# Mutating an antibody Fv against thymidine kinase

The target is an archaeal thymidine kinase: MLVVIVGPMFAGKTTELIRRVERYVIAGRRAIVFKPSLDVRYDASKVAAHNGLKFDAFVIPPDKDGVEIIRKMGAEYDVVAVDEIQFFPVDLADALNQLANGRIVIAAGLNLDFRGEPFETTARAMAFADRVISLSAVCKLCGKPATRTQRLINGVPAPRHSPRILIGGNESYEARCRRHYVIPP

The starting Fv, numbered sequentially along each chain: VH: QVQLVQSGAEVKKPGASVKVSCKASGYTFLNYALHWVRQAPGQGLEWMGYIYPGPDFSSYHQNFKDRVTMTRDTSISTAYMELSRLRSDDTAVYYCARDLLEYPLRGPLDIWGQGTTVTVSS VL: DIVMSQSPSSLSASVGDRVTITCKSSQSLINEYDGKNKLAWYQQKPGKSPKLLIYWADTLESGVPDRFSGSGSGTDFTLTISSLQPEDFATYYCQQWYDGITFGQGTKLEIK

Co-folded model of the target and the binder:
Amino acid sequence: MLVVIVGPMFAGKTTELIRRVERYVIAGRRAIVFKPSLDVRYDASKVAAHNGLKFDAFVIPPDKDGVEIIRKMGAEYDVVAVDEIQFFPVDLADALNQLANGRIVIAAGLNLDFRGEPFETTARAMAFADRVISLSAVCKLCGKPATRTQRLINGVPAPRHSPRILIGGNESYEARCRRHYVIPP
Amino acid sequence: QVQLVQSGAEVKKPGASVKVSCKASGYTFLNYALHWVRQAPGQGLEWMGYIYPGPDFSSYHQNFKDRVTMTRDTSISTAYMELSRLRSDDTAVYYCARDLLEYPLRGPLDIWGQGTTVTVSS
Amino acid sequence: DIVMSQSPSSLSASVGDRVTITCKSSQSLINEYDGKNKLAWYQQKPGKSPKLLIYWADTLESGVPDRFSGSGSGTDFTLTISSLQPEDFATYYCQQWYDGITFGQGTKLEIK
């Protein structure tokens, strides 16, 4: 069974993923949670599978080798969860689908980028899913349900043509509803 | 301080296997990937694959995946590369090299072993 | 595999010369999430292991003389030696680590 949890930043996707994993662990299932490594300067994972009655968390590279680690290690668990799936190559969606043929697989990720364009990996995983859970955040400007991730550069909305990659920039993110979401040219 | 010291030169016949060792010192062995790169005489560098010693995960280039095995012994901070079904065109210097960045990140190769010459001749 | 093409394959130069070596990749080496070019340059002298010079296209490795510099982005990269020294005669390799690892074929720099 494949469950895919989607929504903008700040929608509580990680909390929902962990809550679902915990229910299976309480029911006696073996679980593992995979998370991508996103920064060249942060610590290496030291989490190992040592709790037969609890779940393990494991940080992996968000590349083809990370997908292969998920396939190999995930095959040894009853419940496999992967957070931040939008950072992995699209092949992750196929791996999740295959693992779900004998396991409970729970994935979470952004469905849209800051331009409102679909993340391919998340979109493909949603197409394979037996259940899609769409969460919303709270719009920063009006408090209504937010379904968009707004990028800000120096406190102003980032233009659509802004650099795809900001090195040492003052970017920040907030949740916005459709009305208050802004993509300048 | 940071060093990779490899095993000595090997002479093999076609069809045999070779196992090259790479002993690490001066850093936390489990935290960095170790890569294997070979260089045939007068040729460029050819990447073979790597191992993450911590999770004991190996990834191999397609050209070697059916003949190479990369392992490690964490108690002596040593990685191994075994290449089977040797051919004359496997004659090369084999290097181990450390990834600059800690697991799970990948970077360039900042520390190299001295190389191990493997000669395959009938 | 991502193909790395170096130019020239060899060159002769004199001490004090400015030298440039180019490297082209078959696809962009910019990681979308961190903005960095996954490209490095290595120096190799005969009978010795390669030595890392530059990574992220333009970052000088610790202990490397500042006469070495890297530039370029995406698919086109350049290694520059501003004033050749006798110890700089070697073979130079570019390398990508964007998807697996591949090296350029090498550029042999010889004394004139």

All structures and binding effects here are computed rather than measured.

## Light p.Glu32Ile

Light Glu32, in CDR-L1, only grazes target Ile165. What happens to binding with p.Glu32Ile?

Predicted binding drops sharply. The variant cannot be placed reliably on the target, so no contacts explain the loss.

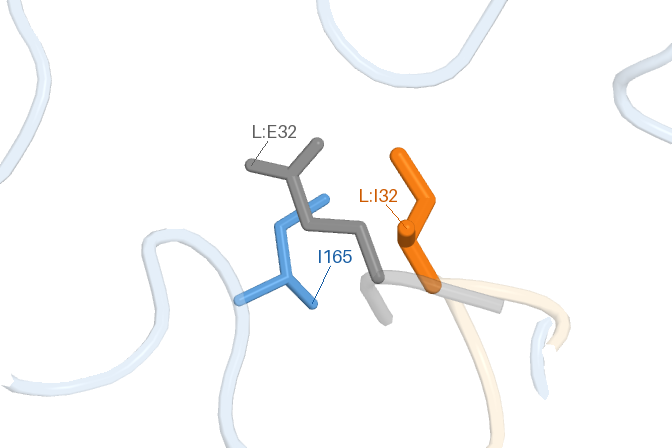
Light p.Glu32Ile beside target Ile165, with the old side chain gray, the new one orange and target residues blue. Each close-up shows one of several predicted models, with close polar atoms joined by dashes; the text counts only contacts that most of the models share.

## Light p.Glu32Thr

Threonine offers a short, polar replacement for the same glutamate beside target Ile165. Would p.Glu32Thr help or hurt the interaction?

It is predicted to hurt badly, leaving the binding geometry uncertain. Both replacements are uncharged and branch near the backbone, so glutamate's charge or flexibility may matter.

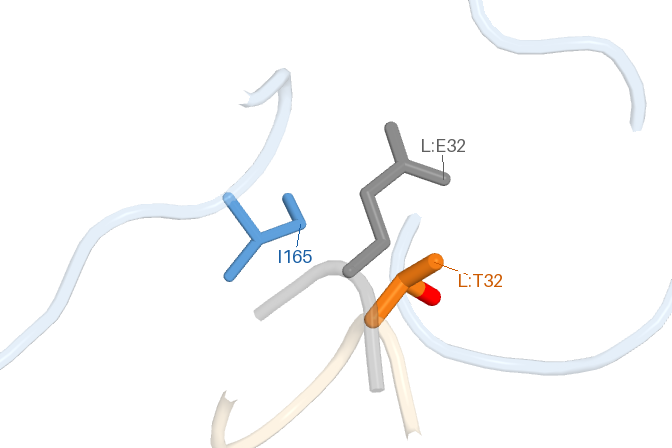
Light p.Glu32Thr next to target Ile165.

## Heavy p.Leu105Gly

Heavy Leu105, in CDR-H3, rests against target Val40. Does p.Leu105Gly raise, lower or preserve binding?

It raises predicted binding, and this variant becomes the parent sequence. Glycine makes no lasting target contact, but heavy Tyr103 now reaches target Pro61. Removing the leucine may let the loop settle more comfortably.

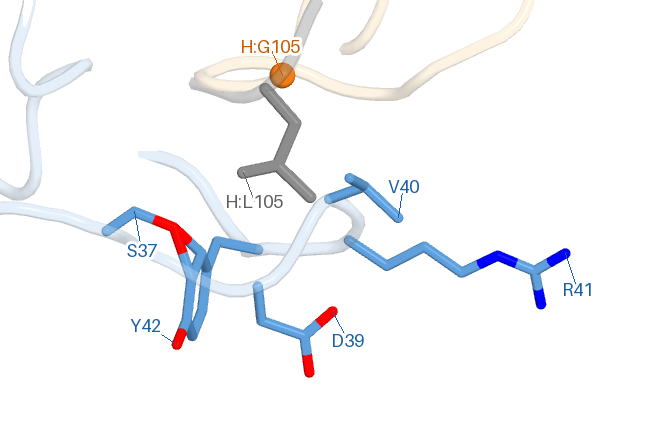
Heavy p.Leu105Gly with target Asp39, Val40 and Arg41.

## Heavy p.Tyr103Gly

Heavy Tyr103, in CDR-H3, lies against target Phe58 and Pro61 and hydrogen-bonds to the backbone of target Val59. Does p.Tyr103Gly make the association less stable?

Yes, the modelled association is far less stable, with no dependable geometry. Glycine removes the entire side chain, probably taking away a central anchor.

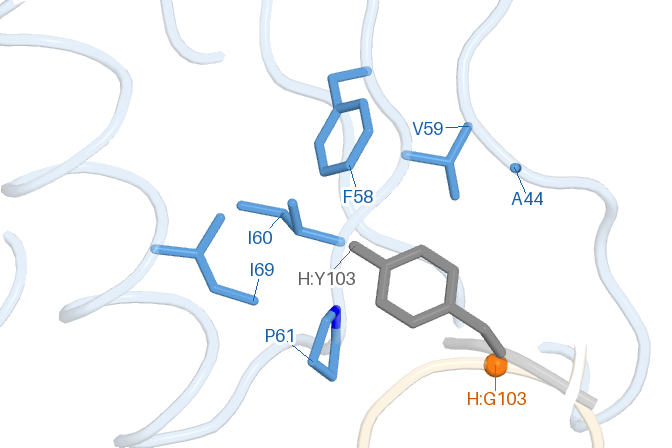
Heavy p.Tyr103Gly laid onto the parent's pose, with target Phe58, Val59 and Pro61.

## Heavy p.Phe57Lys

Heavy Phe57, in CDR-H2, leans on Asp65, Glu68 and Ile69 of a target helix. Is the p.Phe57Lys variant a tighter or looser binder than the parent sequence?

Much looser, by prediction, and its placement is unclear. Lysine might seem suited to the two acids, but the helix appears to prefer a flat, nonpolar ring.

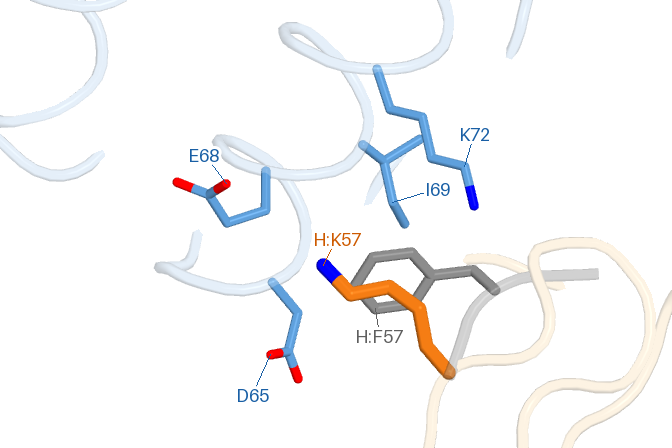
Heavy p.Phe57Lys with target Asp65, Glu68, Ile69 and Lys72.

## Heavy p.Tyr103Trp

Heavy Tyr103 engages target Phe58, Val59 and Pro61. Is it true that p.Tyr103Trp would impair recognition?

True, predicted recognition is impaired. Tryptophan keeps the contact with target Phe58 and the Val59 backbone bond, but trades Pro61 for Ile69. Light Glu32 gains packing and a salt bridge with target Arg164, while light Tyr33 loses its hydrogen bond to target Phe87. The larger ring may nudge the whole interface.

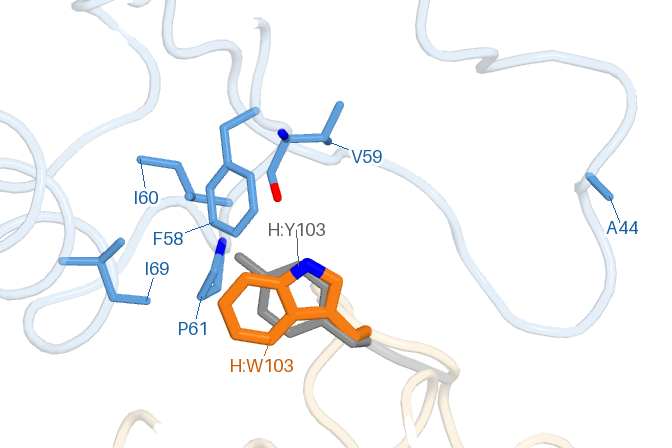
Heavy p.Tyr103Trp among target Phe58, Val59, Pro61 and Ile69.

## Light p.Tyr33Gly

Light Tyr33, in CDR-L1, sits against target Phe87 and Ile165 and hydrogen-bonds to the Phe87 backbone. How does binding respond to p.Tyr33Gly?

Computed binding decreases. Glycine merely brushes target Ile165, and the lost ring packing and hydrogen bond likely account for the decline.

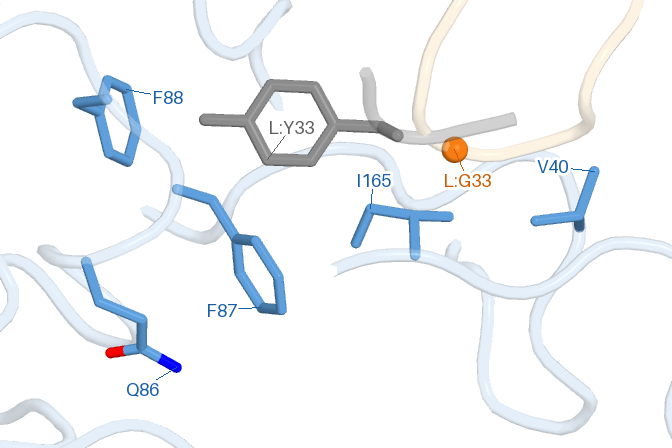
Light p.Tyr33Gly with target Phe87 and Ile165.

## Heavy p.Ser59Gly

Heavy Ser59, in CDR-H2, hydrogen-bonds to target Asp65. Would p.Ser59Gly help or hurt?

It hurts greatly in the prediction, and no trustworthy complex emerges. A hydroxyl is a good partner for a carboxylate, so this small side chain may help position the target helix.

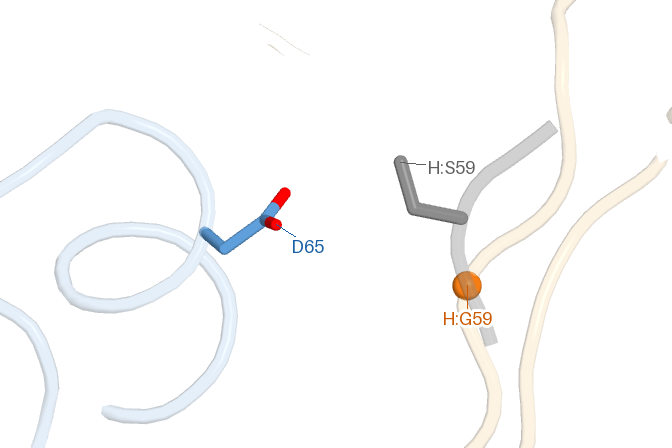
Heavy p.Ser59Gly beside target Asp65.

## Heavy p.Phe57Tyr

Tyrosine adds a hydroxyl to heavy Phe57, whose ring covers target Asp65, Glu68 and Ile69. Is binding raised, lowered or preserved by p.Phe57Tyr?

Predicted binding is lowered steeply, and the fit is unresolved. The hydroxyl may be crowded or costly to bury. Together with the lysine result, this suggests that a polar tip is unwelcome.

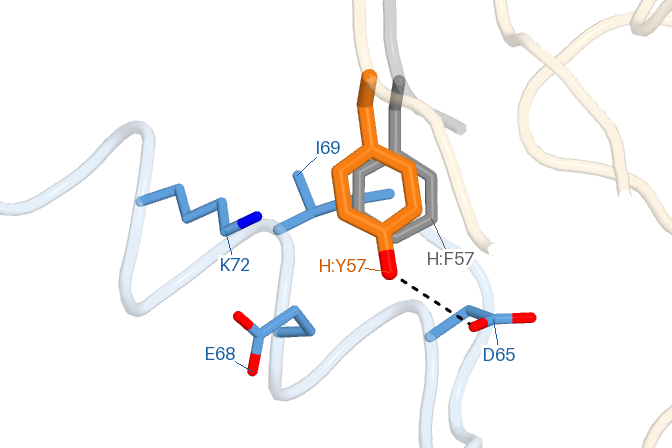
Heavy p.Phe57Tyr with target Asp65, Glu68, Ile69 and Lys72.

## Light p.Asp34Ser

Light Asp34, in CDR-L1, makes only glancing contact with target Ile167. Does p.Asp34Ser destabilize the association?

Yes, the computed association is much weaker and has no clear orientation. So faint a contact does not explain this, though the aspartate might support the loop's shape.

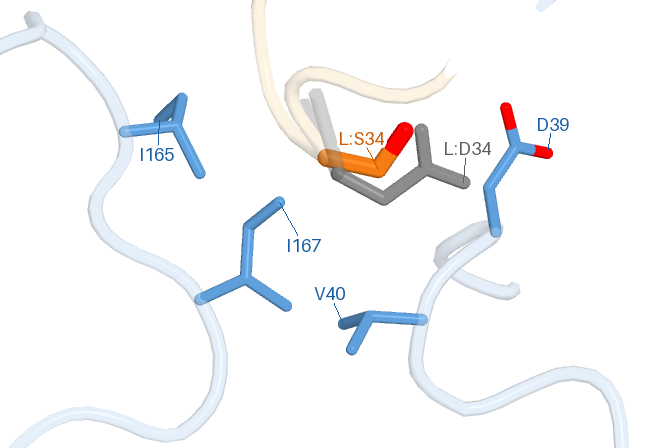
Light p.Asp34Ser near target Ile165 and Ile167.

## Heavy p.Tyr103Val

Valine puts a compact hydrophobic group where heavy Tyr103 meets target Phe58, Val59 and Pro61. Does the p.Tyr103Val variant bind more tightly or more loosely than the parent sequence?

It is expected to bind far more loosely, with no convincing arrangement. Valine is probably too short to span the surface that tyrosine covers.

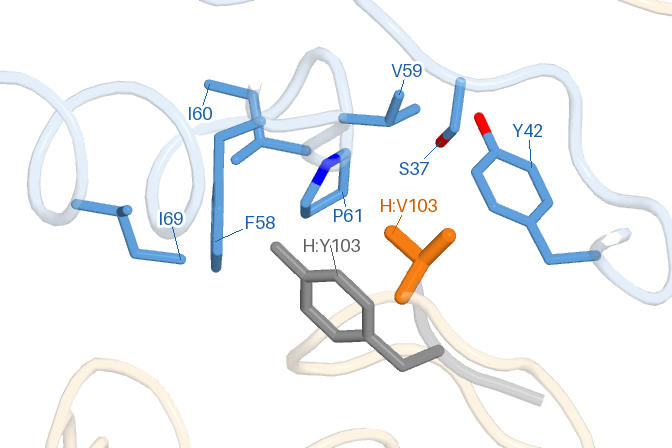
Heavy p.Tyr103Val with target Phe58, Val59, Ile60 and Pro61.

## Heavy p.Tyr103Leu

Leucine is a longer aliphatic substitute for the same tyrosine beside target Phe58, Val59 and Pro61. Is it fair to say that p.Tyr103Leu impairs recognition?

Yes, predicted recognition suffers severely, and the contacts cannot be assigned. Hydrophobicity alone seems insufficient: of the replacements here, only aromatic, hydrogen-bonding tryptophan avoids a large loss.

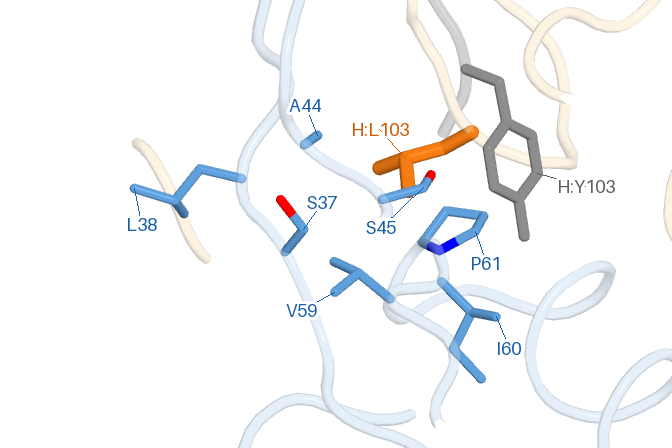
Heavy p.Tyr103Leu with target Val59, Ile60 and Pro61.

## Heavy p.Glu102Lys

Heavy Glu102, in CDR-H3, just skims target Tyr42. What happens to binding when p.Glu102Lys reverses its charge?

Modelled binding falls a long way, without a well-defined complex. The original contact offers little explanation. One possibility is that the reversal disturbs CDR-H3, which already carries the positive heavy Arg106.

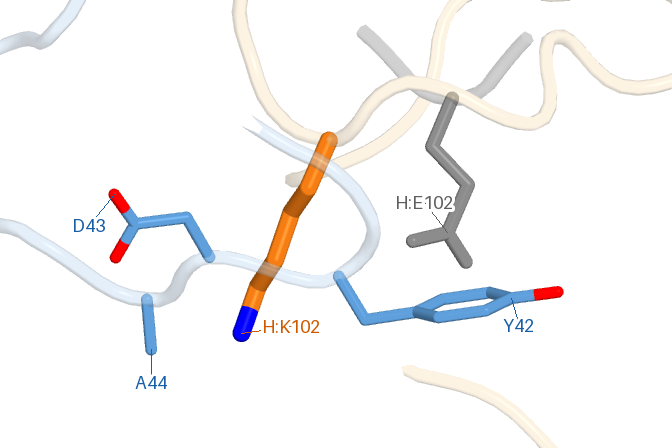
Heavy p.Glu102Lys near target Tyr42, Asp43 and Ala44.

## Heavy p.Pro104Tyr

Heavy Pro104, in CDR-H3, nestles against target Ser37, Val59, Ile60 and Pro61. Would p.Pro104Tyr help or hurt the interaction?

It is predicted to hurt considerably, leaving the Fv's position in doubt. Proline is compact and restricts the backbone, so tyrosine may spoil both the fit and the loop's shape.

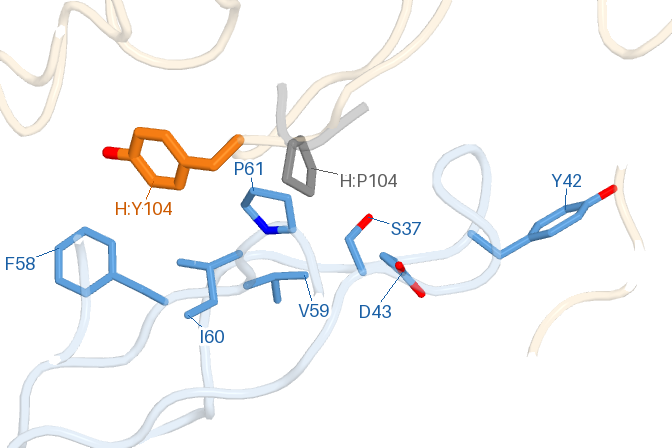
Heavy p.Pro104Tyr with target Ser37, Val59, Ile60 and Pro61.

## Heavy p.Pro104Trp

Tryptophan brings a double ring to the spot where heavy Pro104 meets target Ser37, Val59, Ile60 and Pro61. Does p.Pro104Trp raise, lower or preserve binding?

It lowers predicted binding sharply, and the Fv shifts. Tryptophan contacts target Phe58, Ile60 and Met73, and heavy Pro55 also reaches Met73. However, heavy Tyr103 loses its hold on target Phe58, Val59 and Pro61. The added bulk apparently displaces that anchor.

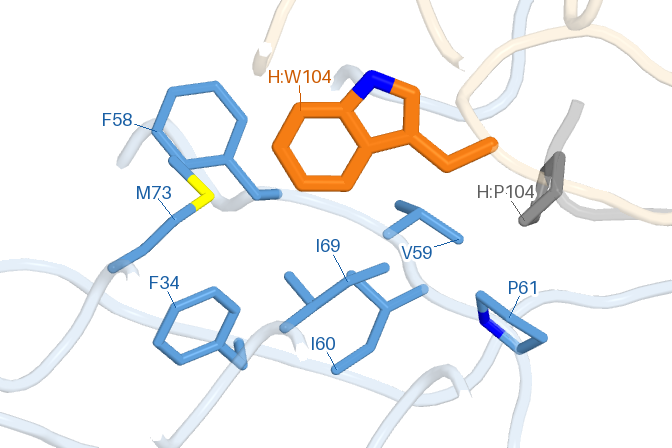
Heavy p.Pro104Trp with target Phe58, Ile60 and Met73.

## Light p.Glu32Ile, with heavy Gly105

In the current parent sequence, light Glu32 still only grazes target Ile165. Does p.Glu32Ile make the association less stable in this background?

Yes, the modelled association is less stable. Isoleucine presses against target Ile165, while light Tyr33 leaves that residue and picks up target Pro62. The new hydrophobic contact may simply displace an existing one, without repaying the loss of glutamate.

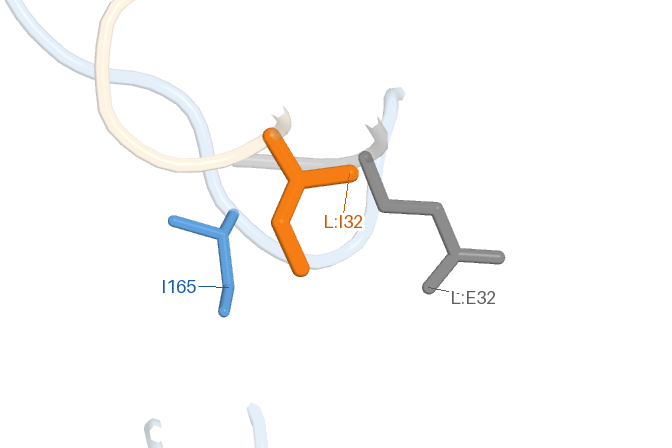
Light p.Glu32Ile alongside target Ile165.

## Heavy p.Gly54Ile

Heavy Gly54, in CDR-H2, has no persistent contact with the target. Is the p.Gly54Ile variant a tighter or looser binder than the parent sequence?

It is predicted to be much tighter, and it becomes the parent sequence. Isoleucine makes no lasting target contact either, but neighboring heavy Pro55 gains packing against target Ile69 and Met73. The benefit is probably indirect: replacing flexible glycine may hold the loop against the helix.

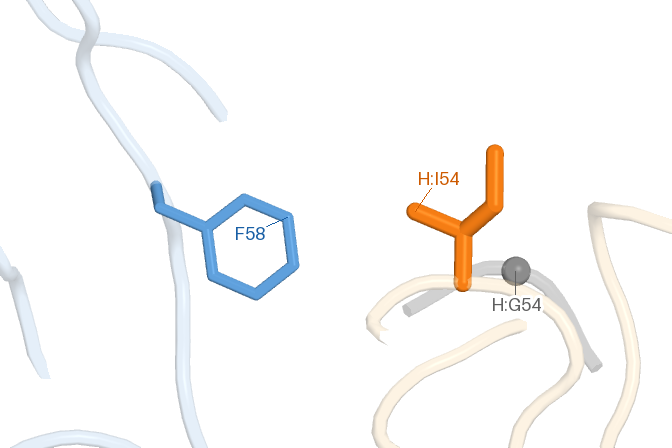
Heavy p.Gly54Ile with target Phe58.

## The resulting design

The best design carries heavy p.Gly54Ile/p.Leu105Gly: VH: QVQLVQSGAEVKKPGASVKVSCKASGYTFLNYALHWVRQAPGQGLEWMGYIYPIPDFSSYHQNFKDRVTMTRDTSISTAYMELSRLRSDDTAVYYCARDLLEYPGRGPLDIWGQGTTVTVSS VL: DIVMSQSPSSLSASVGDRVTITCKSSQSLINEYDGKNKLAWYQQKPGKSPKLLIYWADTLESGVPDRFSGSGSGTDFTLTISSLQPEDFATYYCQQWYDGITFGQGTKLEIK

Its predicted binding is far better than that of the starting Fv, although the modelled interface is only moderately certain.

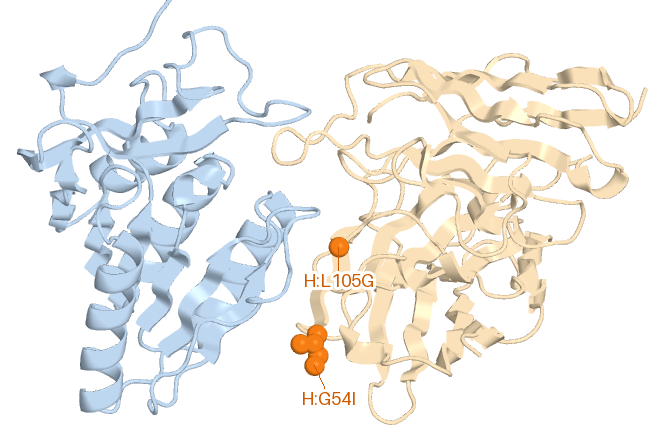
The final complex, with the target pale blue, the binder pale orange and the side chains changed by heavy p.Gly54Ile/p.Leu105Gly as orange spheres.

## What this target wants from a binder

Along the target strand from Phe58 to Ile60, the predictions favor heavy Tyr103, for aromatic packing and a hydrogen bond to the target backbone, beside the compact heavy Pro104.

On the target helix, they favor the nonpolar rings of heavy Pro55 and Phe57, with polar partners for target Asp65. In the final model, that acid accepts hydrogen bonds from heavy Tyr50 and Ser59 and forms a salt bridge with heavy Arg106, though of these three only the serine is tested. Light Tyr33 adds a ring against target Phe87 and Ile165.

Residues with little direct contact matter too. The predictions favor isoleucine at heavy 54 and glycine at heavy 105, probably for the way they position their neighbors. They also favor keeping light Glu32, light Asp34 and heavy Glu102, even though the last ends up near the like-charged target Asp43. The changes to avoid are replacing heavy Tyr103, especially with a nonaromatic residue, putting a large ring at heavy 104 or a polar tip at heavy 57, and stripping the side chain from heavy Ser59 or light Tyr33.